Designing a minibinder for a helix-turn-helix transcriptional regulator

The site on this helix-turn-helix transcriptional regulator mixes greasy side chains with amides and charges, mostly on helices. A binder must cover the greasy surface while compensating any polar group it takes out of water. Ours has 64 residues in two helices. All structures and binding outcomes here are computed, and none is measured at the bench.

Target: MEKFNDCFTLDNKEPGNVLREACPAREVLEVLVSKWTLLIIHALSDGASRPGDLRRKIQGISEKVLSQNLKELESRNLVTRTVFREVPPKVEYALTELGTSLWQAANELNRWVEQNCHFLIKDTDPSM

Starting binder: SKSMAEIMDKAWEDAQELAREERELVRREEGGEELSEEERTEKLLAGKSASFLLSIVMLWRANN

Predicted starting complex, target first:
Amino acid sequence: MEKFNDCFTLDNKEPGNVLREACPAREVLEVLVSKWTLLIIHALSDGASRPGDLRRKIQGISEKVLSQNLKELESRNLVTRTVFREVPPKVEYALTELGTSLWQAANELNRWVEQNCHFLIKDTDPSM
Amino acid sequence: SKSMAEIMDKAWEDAQELAREERELVRREEGGEELSEEERTEKLLAGKSASFLLSIVMLWRANN
């Protein structure tokens, strides 16, 4: 929490500040706004899934893109991969405790924005 | 190393695409079609993801 708040509340007063280059909030935002990783996290919110099940839930994702994103999420400790020793072998992915808490936080943020979006809509140059 | 502005522009484009996908499925339902279980799941995921991406982009743009 404190590291996260520091990234969002600090003024960028000094060039080359290492906190600006390694901000934890940036890493979280990159996960949350990545279309494929967001879809995977949402799809796993219902429970552990096999890669084939994820491909059926997530329209348009290729096996290669799915594999790449699952590796990324695993490397960030947001999902875990389990190999079951049955015949034939089964592989499942599930949200970790950290991944579940991230998904819950994302839902709370979305709900807040939906309730307050009219306060956030200003004329900020729609021609952008 | 993309800038945050470039990341948010991509997120905005993705949100629009996902919203269009959801609206297409909603239109088919309103036209009387019964969606498959897979299509209902697609509708839910696209809608939730589009809404979340839009929320993040709106917050970022309001503050930058």

Each step mutates the current lead, which at first is the starting binder.

Step 1. Binder L18, in the first helix, rests on target K35 and L39, while R20 has no regular partner. What does L18I+R20E do?

Prediction: Computed binding goes down, with no reliable placement of the binder. Either the altered branching or the reversed charge could be responsible.

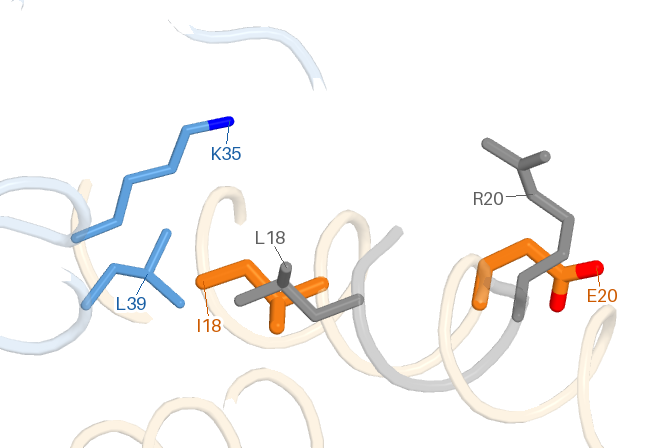
L18I+R20E with target K35 and L39, showing old side chains in gray, new ones in orange and target residues in blue. Dashes in these pictures mark polar contacts in a single prediction; only those that persist from model to model count as bonds in the text.

Step 2. Binder K48, in the second helix, lies against target H42. What if K48E reverses its charge?

Prediction: The variant comes out behind. Its position is uncertain, so contacts cannot explain the loss.

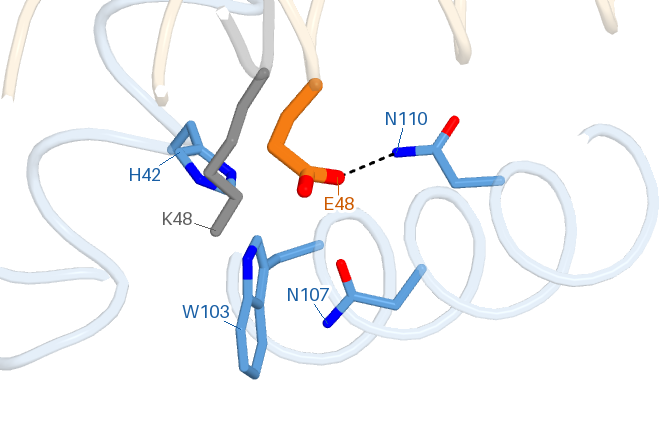
K48E with target H42, W103, N107 and N110.

Step 3. Along the second helix, binder L45 meets target H42, A43 and K57, and binder L59 meets target L109 and V113. How does L45E+L59M fare?

Prediction: It falls behind, with no dependable bound arrangement. Burying a charge at position 45 is a plausible cost, but the methionine may contribute.

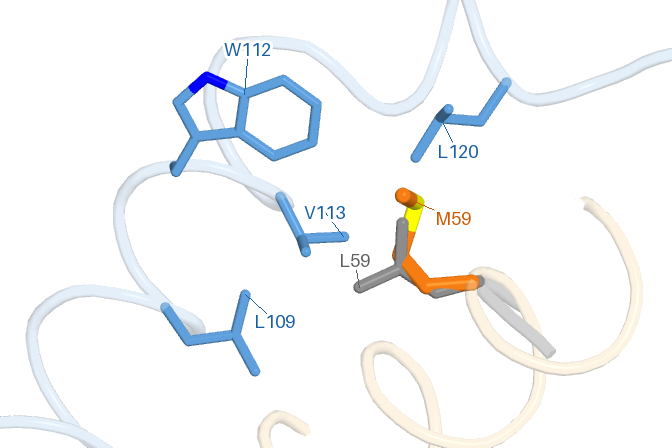
L59M laid onto the earlier design's pose, with target L109, W112, V113 and L120.

Step 4. Binder E42, early in the second helix, touches target Q59. What follows from E42H?

Prediction: Computed binding goes up, making this the current lead. The histidine keeps the contact and adds a hydrogen bond to the backbone of target Q59, probably securing that loop. Binder A62 also settles against target L120.

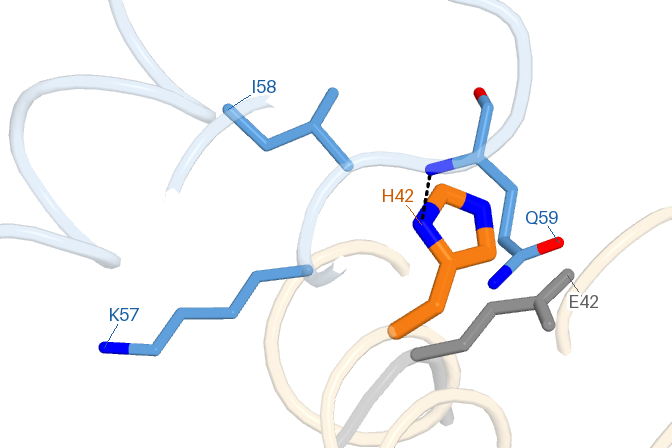
E42H with target K57, I58 and Q59.

Step 5. Binder L59 now only grazes target L120. What does L59Y change?

Prediction: It comes out behind. Tyrosine finds no lasting partner, and despite new contacts elsewhere, binder S49 and S51 lose hydrogen bonds to the target. The ring may disturb how the helix sits.

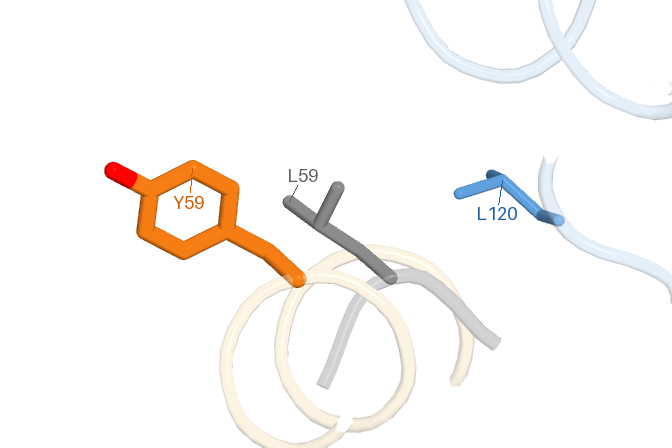
L59Y with target L120.

Step 6. Near the binder's end, N63 brushes target K122. Does N63R matter?

Prediction: Computed binding is about level, and the mutation is not kept. Arginine makes no steady contact, suggesting a peripheral position, though some contacts elsewhere disappear.

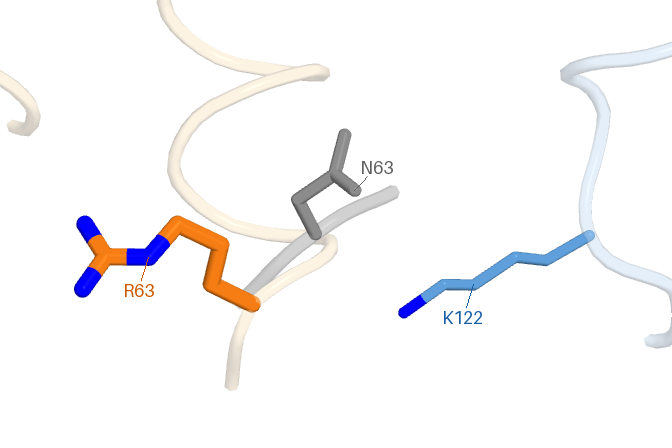
N63R with target K122.

Step 7. Binder S49, midway along the second helix, touches target L39 and hydrogen-bonds to target H42. What does S49T do?

Prediction: It comes out ahead and is carried forward. Threonine gives up that bond but rests on target L38 and L39, which probably suit its extra methyl group. Binder K48 also gains contact with target W103 and a hydrogen bond to target N107.

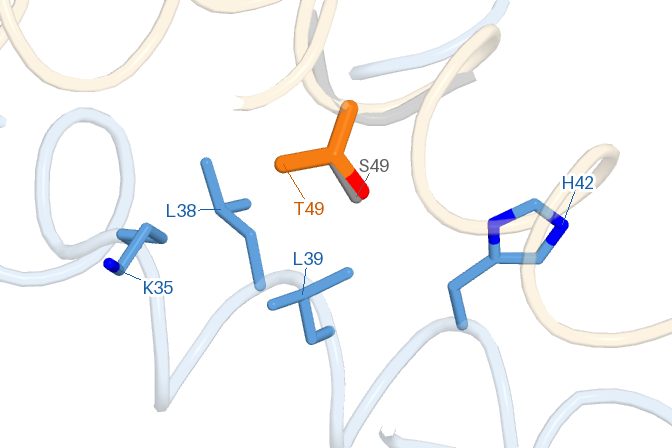
S49T with target K35, L38, L39 and H42.

Step 8. Binder S51 hydrogen-bonds to target N110 and E114. What happens when S51A removes its hydroxyl?

Prediction: Computed binding drops. Alanine merely skims target N110, and the missing hydroxyl bonds are the likely cost.

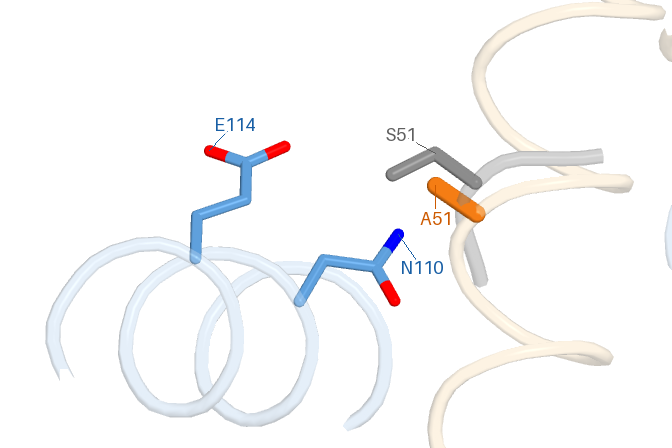
S51A with target N110 and E114.

Step 9. Binder Q16, in the first helix, has no steady partner, and L44, in the second, just reaches target H42. How does Q16K+L44R compare?

Prediction: The pair comes out ahead and joins the current lead. Binder R44 hydrogen-bonds to target H42 and forms a salt bridge with target D46, while binder K16 stays unengaged. That points toward the arginine, although neither mutation is tested alone.

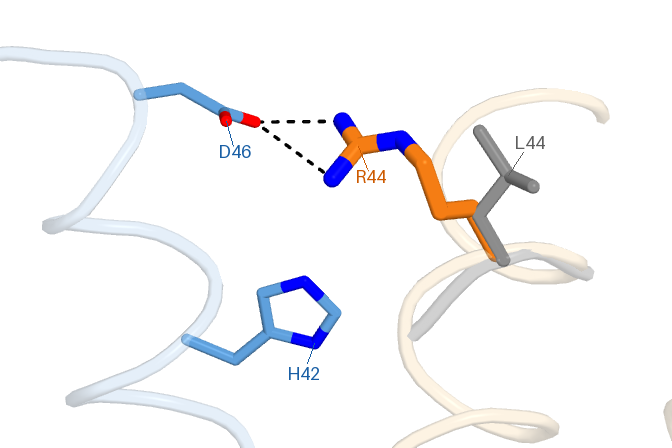
L44R with target H42 and D46.

Step 10. Binder D14 lies against target K35, while binder S55 hydrogen-bonds to target N110 and touches V113. What comes of D14W+S55M?

Prediction: Computed binding falls sharply, and the binder has no reliable placement. Both mutations replace small polar groups with greasy bulk, so crowding or lost polar pairing at either site could be the cause.

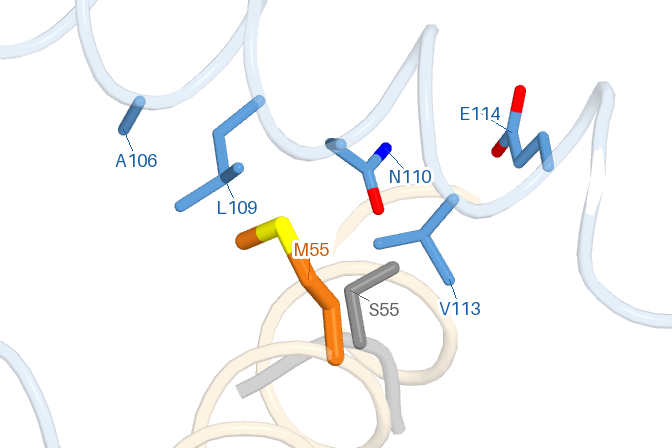
S55M with target A106, L109, N110, V113 and E114.

Step 11. Binder M8, in the first helix, touches target L29 and V33, while binder F52 nestles among target L38, W103, A106, N107 and N110. What about M8Y+F52S?

Prediction: The variant lands far behind. Serine hydrogen-bonds to target H42 and N110, tyrosine retains only target V33, and binder K2 and M4 lose their contacts. Removing the phenyl ring probably leaves a gap, but the two effects are not separated.

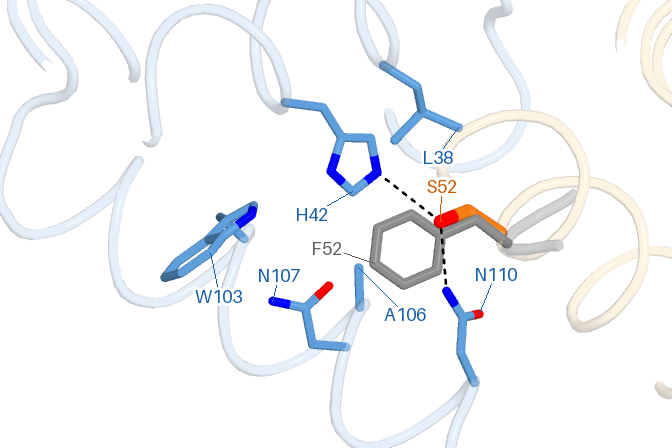
F52S with target L38, H42, W103, A106, N107 and N110.

Step 12. Binder L45 still sits against target H42, A43 and K57. What does the similarly sized L45Q do?

Prediction: Computed binding goes down steeply, with no trustworthy bound arrangement. Together with the glutamate variant in step 3, this suggests that the spot calls for a nonpolar side chain.

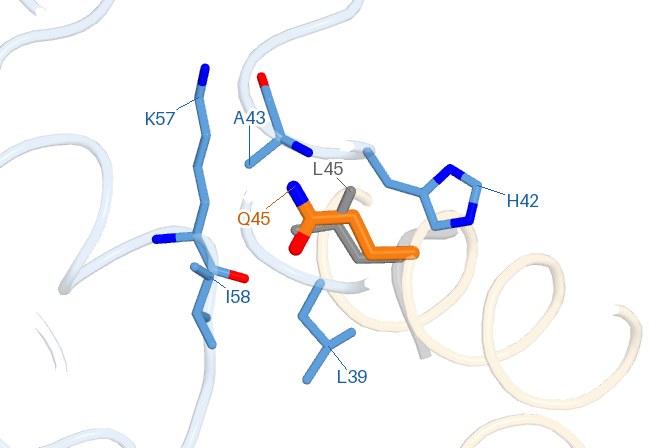
L45Q with target L39, H42, A43, K57 and I58.

Step 13. The binder's H42 touches target I58 and Q59 and hydrogen-bonds to the latter's backbone. How does H42L fare?

Prediction: It comes out far behind. Leucine touches target K57, I58 and Q59 but cannot make the bond. The original glutamate also lacked it, so that bond may explain histidine's advantage over both.

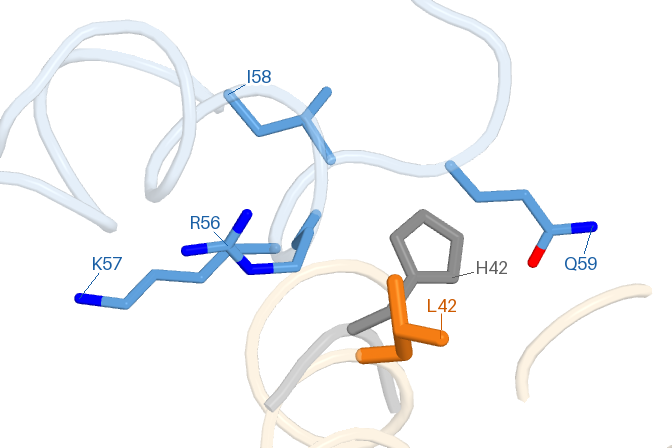
Binder H42L with target R56, K57, I58 and Q59.

Step 14. Binder F52 occupies the patch around target L38 and W103, and binder A62 lightly touches target L120. What does F52R+A62R bring?

Prediction: Computed binding goes down. Binder R62 rests on target L120, while binder R52 hydrogen-bonds to target N107 and touches N110 but lacks the ring's greasy contacts. As in step 11, polar bonds seem a poor substitute, though a second mutation again clouds the comparison.

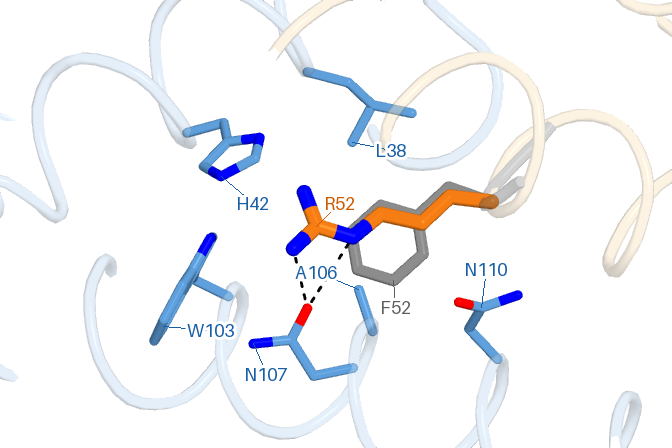
F52R with target L38, H42, W103, A106, N107 and N110.

Step 15. Binder K48 now leans on target H42 and hydrogen-bonds to target N107 and N110. What is the effect of K48I?

Prediction: The design drops far behind. Isoleucine still touches target H42 but has no amino group for the asparagines, a likely reason. Binder R44 and S51 lose hydrogen bonds too.

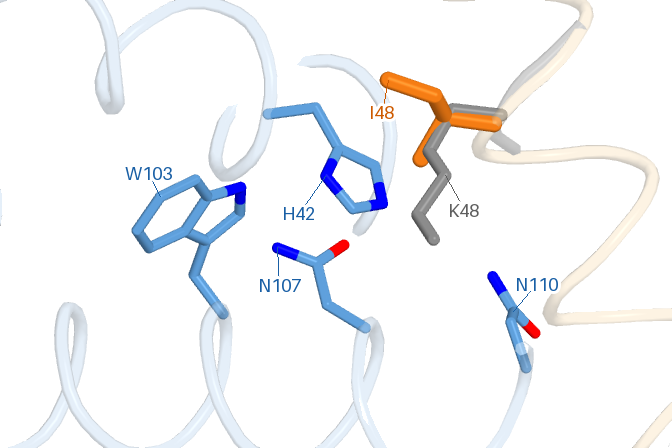
K48I with target H42, W103, N107 and N110.

Step 16. Binder L53, in the second helix, contacts target V33 and L38. Where does L53K leave the design?

Prediction: Far behind the current lead. Lysine hydrogen-bonds to the backbone of target V33 and S34 and touches target K35, which apparently fails to repay the lost hydrophobic packing.

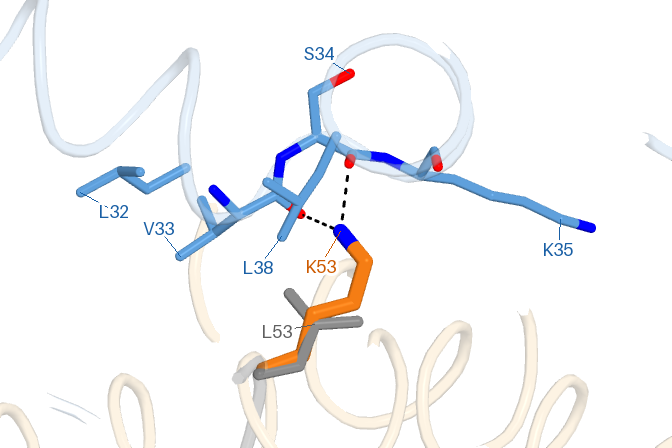
L53K with target L32, V33, S34, K35 and L38.

Step 17. Binder K48 spans target H42, N107 and N110. What if K48A shortens it?

Prediction: There is a large fall in computed binding. Alanine touches target H42 and bonds to target N110 through its own backbone, but the binder shifts and its M8 loses contact. Since glutamate and isoleucine also trail, lysine's reach and positive, hydrogen-donating tip probably matter together.

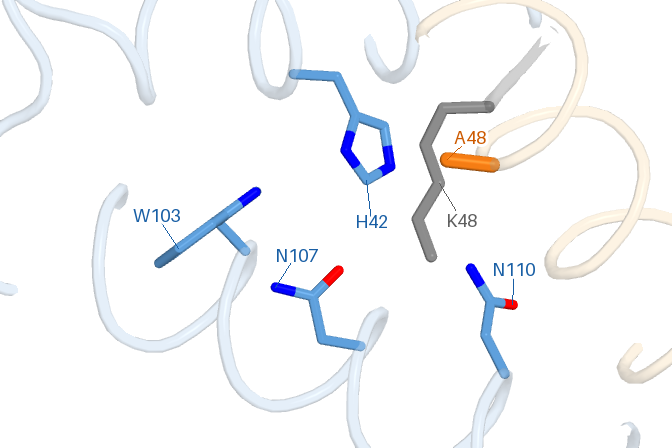
K48A with target H42, W103, N107 and N110.

Step 18. Binder A11 and A46, one in each helix, graze target V33 and L39 respectively. What does enlarging them with A11V+A46F do?

Prediction: The pair comes out far behind. Each new side chain meets its partner more fully, but binder M8 loses target V33, and binder F52 loses target W103 and N107. Added bulk at either position may displace existing packing.

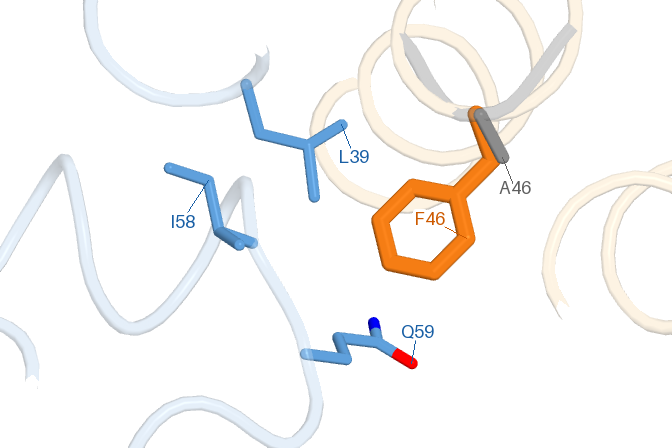
A46F with target L39, I58 and Q59.

The best design of the series carries Q16K+E42H+L44R+S49T. It comes out far ahead of the start in the prediction, with a confidently modelled interface.

Final binder: SKSMAEIMDKAWEDAKELAREERELVRREEGGEELSEEERTHKRLAGKTASFLLSIVMLWRANN

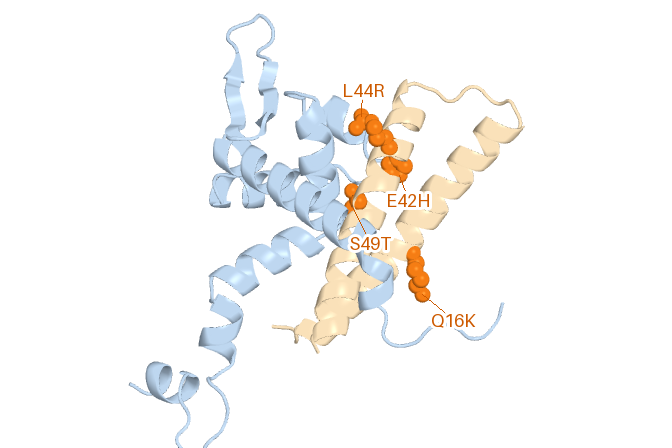
The final complex, with the target pale blue, the binder pale orange and side chains that differ from the start as orange spheres.

For this target, the predictions favor a second helix with a hydrophobic center: leucines at binder positions 45 and 53, threonine at 49 against target L38 and L39, and probably phenylalanine at 52 beside target W103. In the first helix, binder M4 and M8 add packing around target L29.

Around that center they favor specific polar partners: histidine at binder position 42 for the backbone of target Q59, lysine at 48 for target N107 and N110, serine at 51 for target N110 and E114, and probably arginine at 44 for target H42 and D46. They argue against polar side chains at binder positions 45, 52 and 53, nonpolar replacements at 42, 48 and 51, an acid at 48 and tyrosine at 59. Enlarging positions 11 and 46 together, or 14 and 55 together, is also disfavored.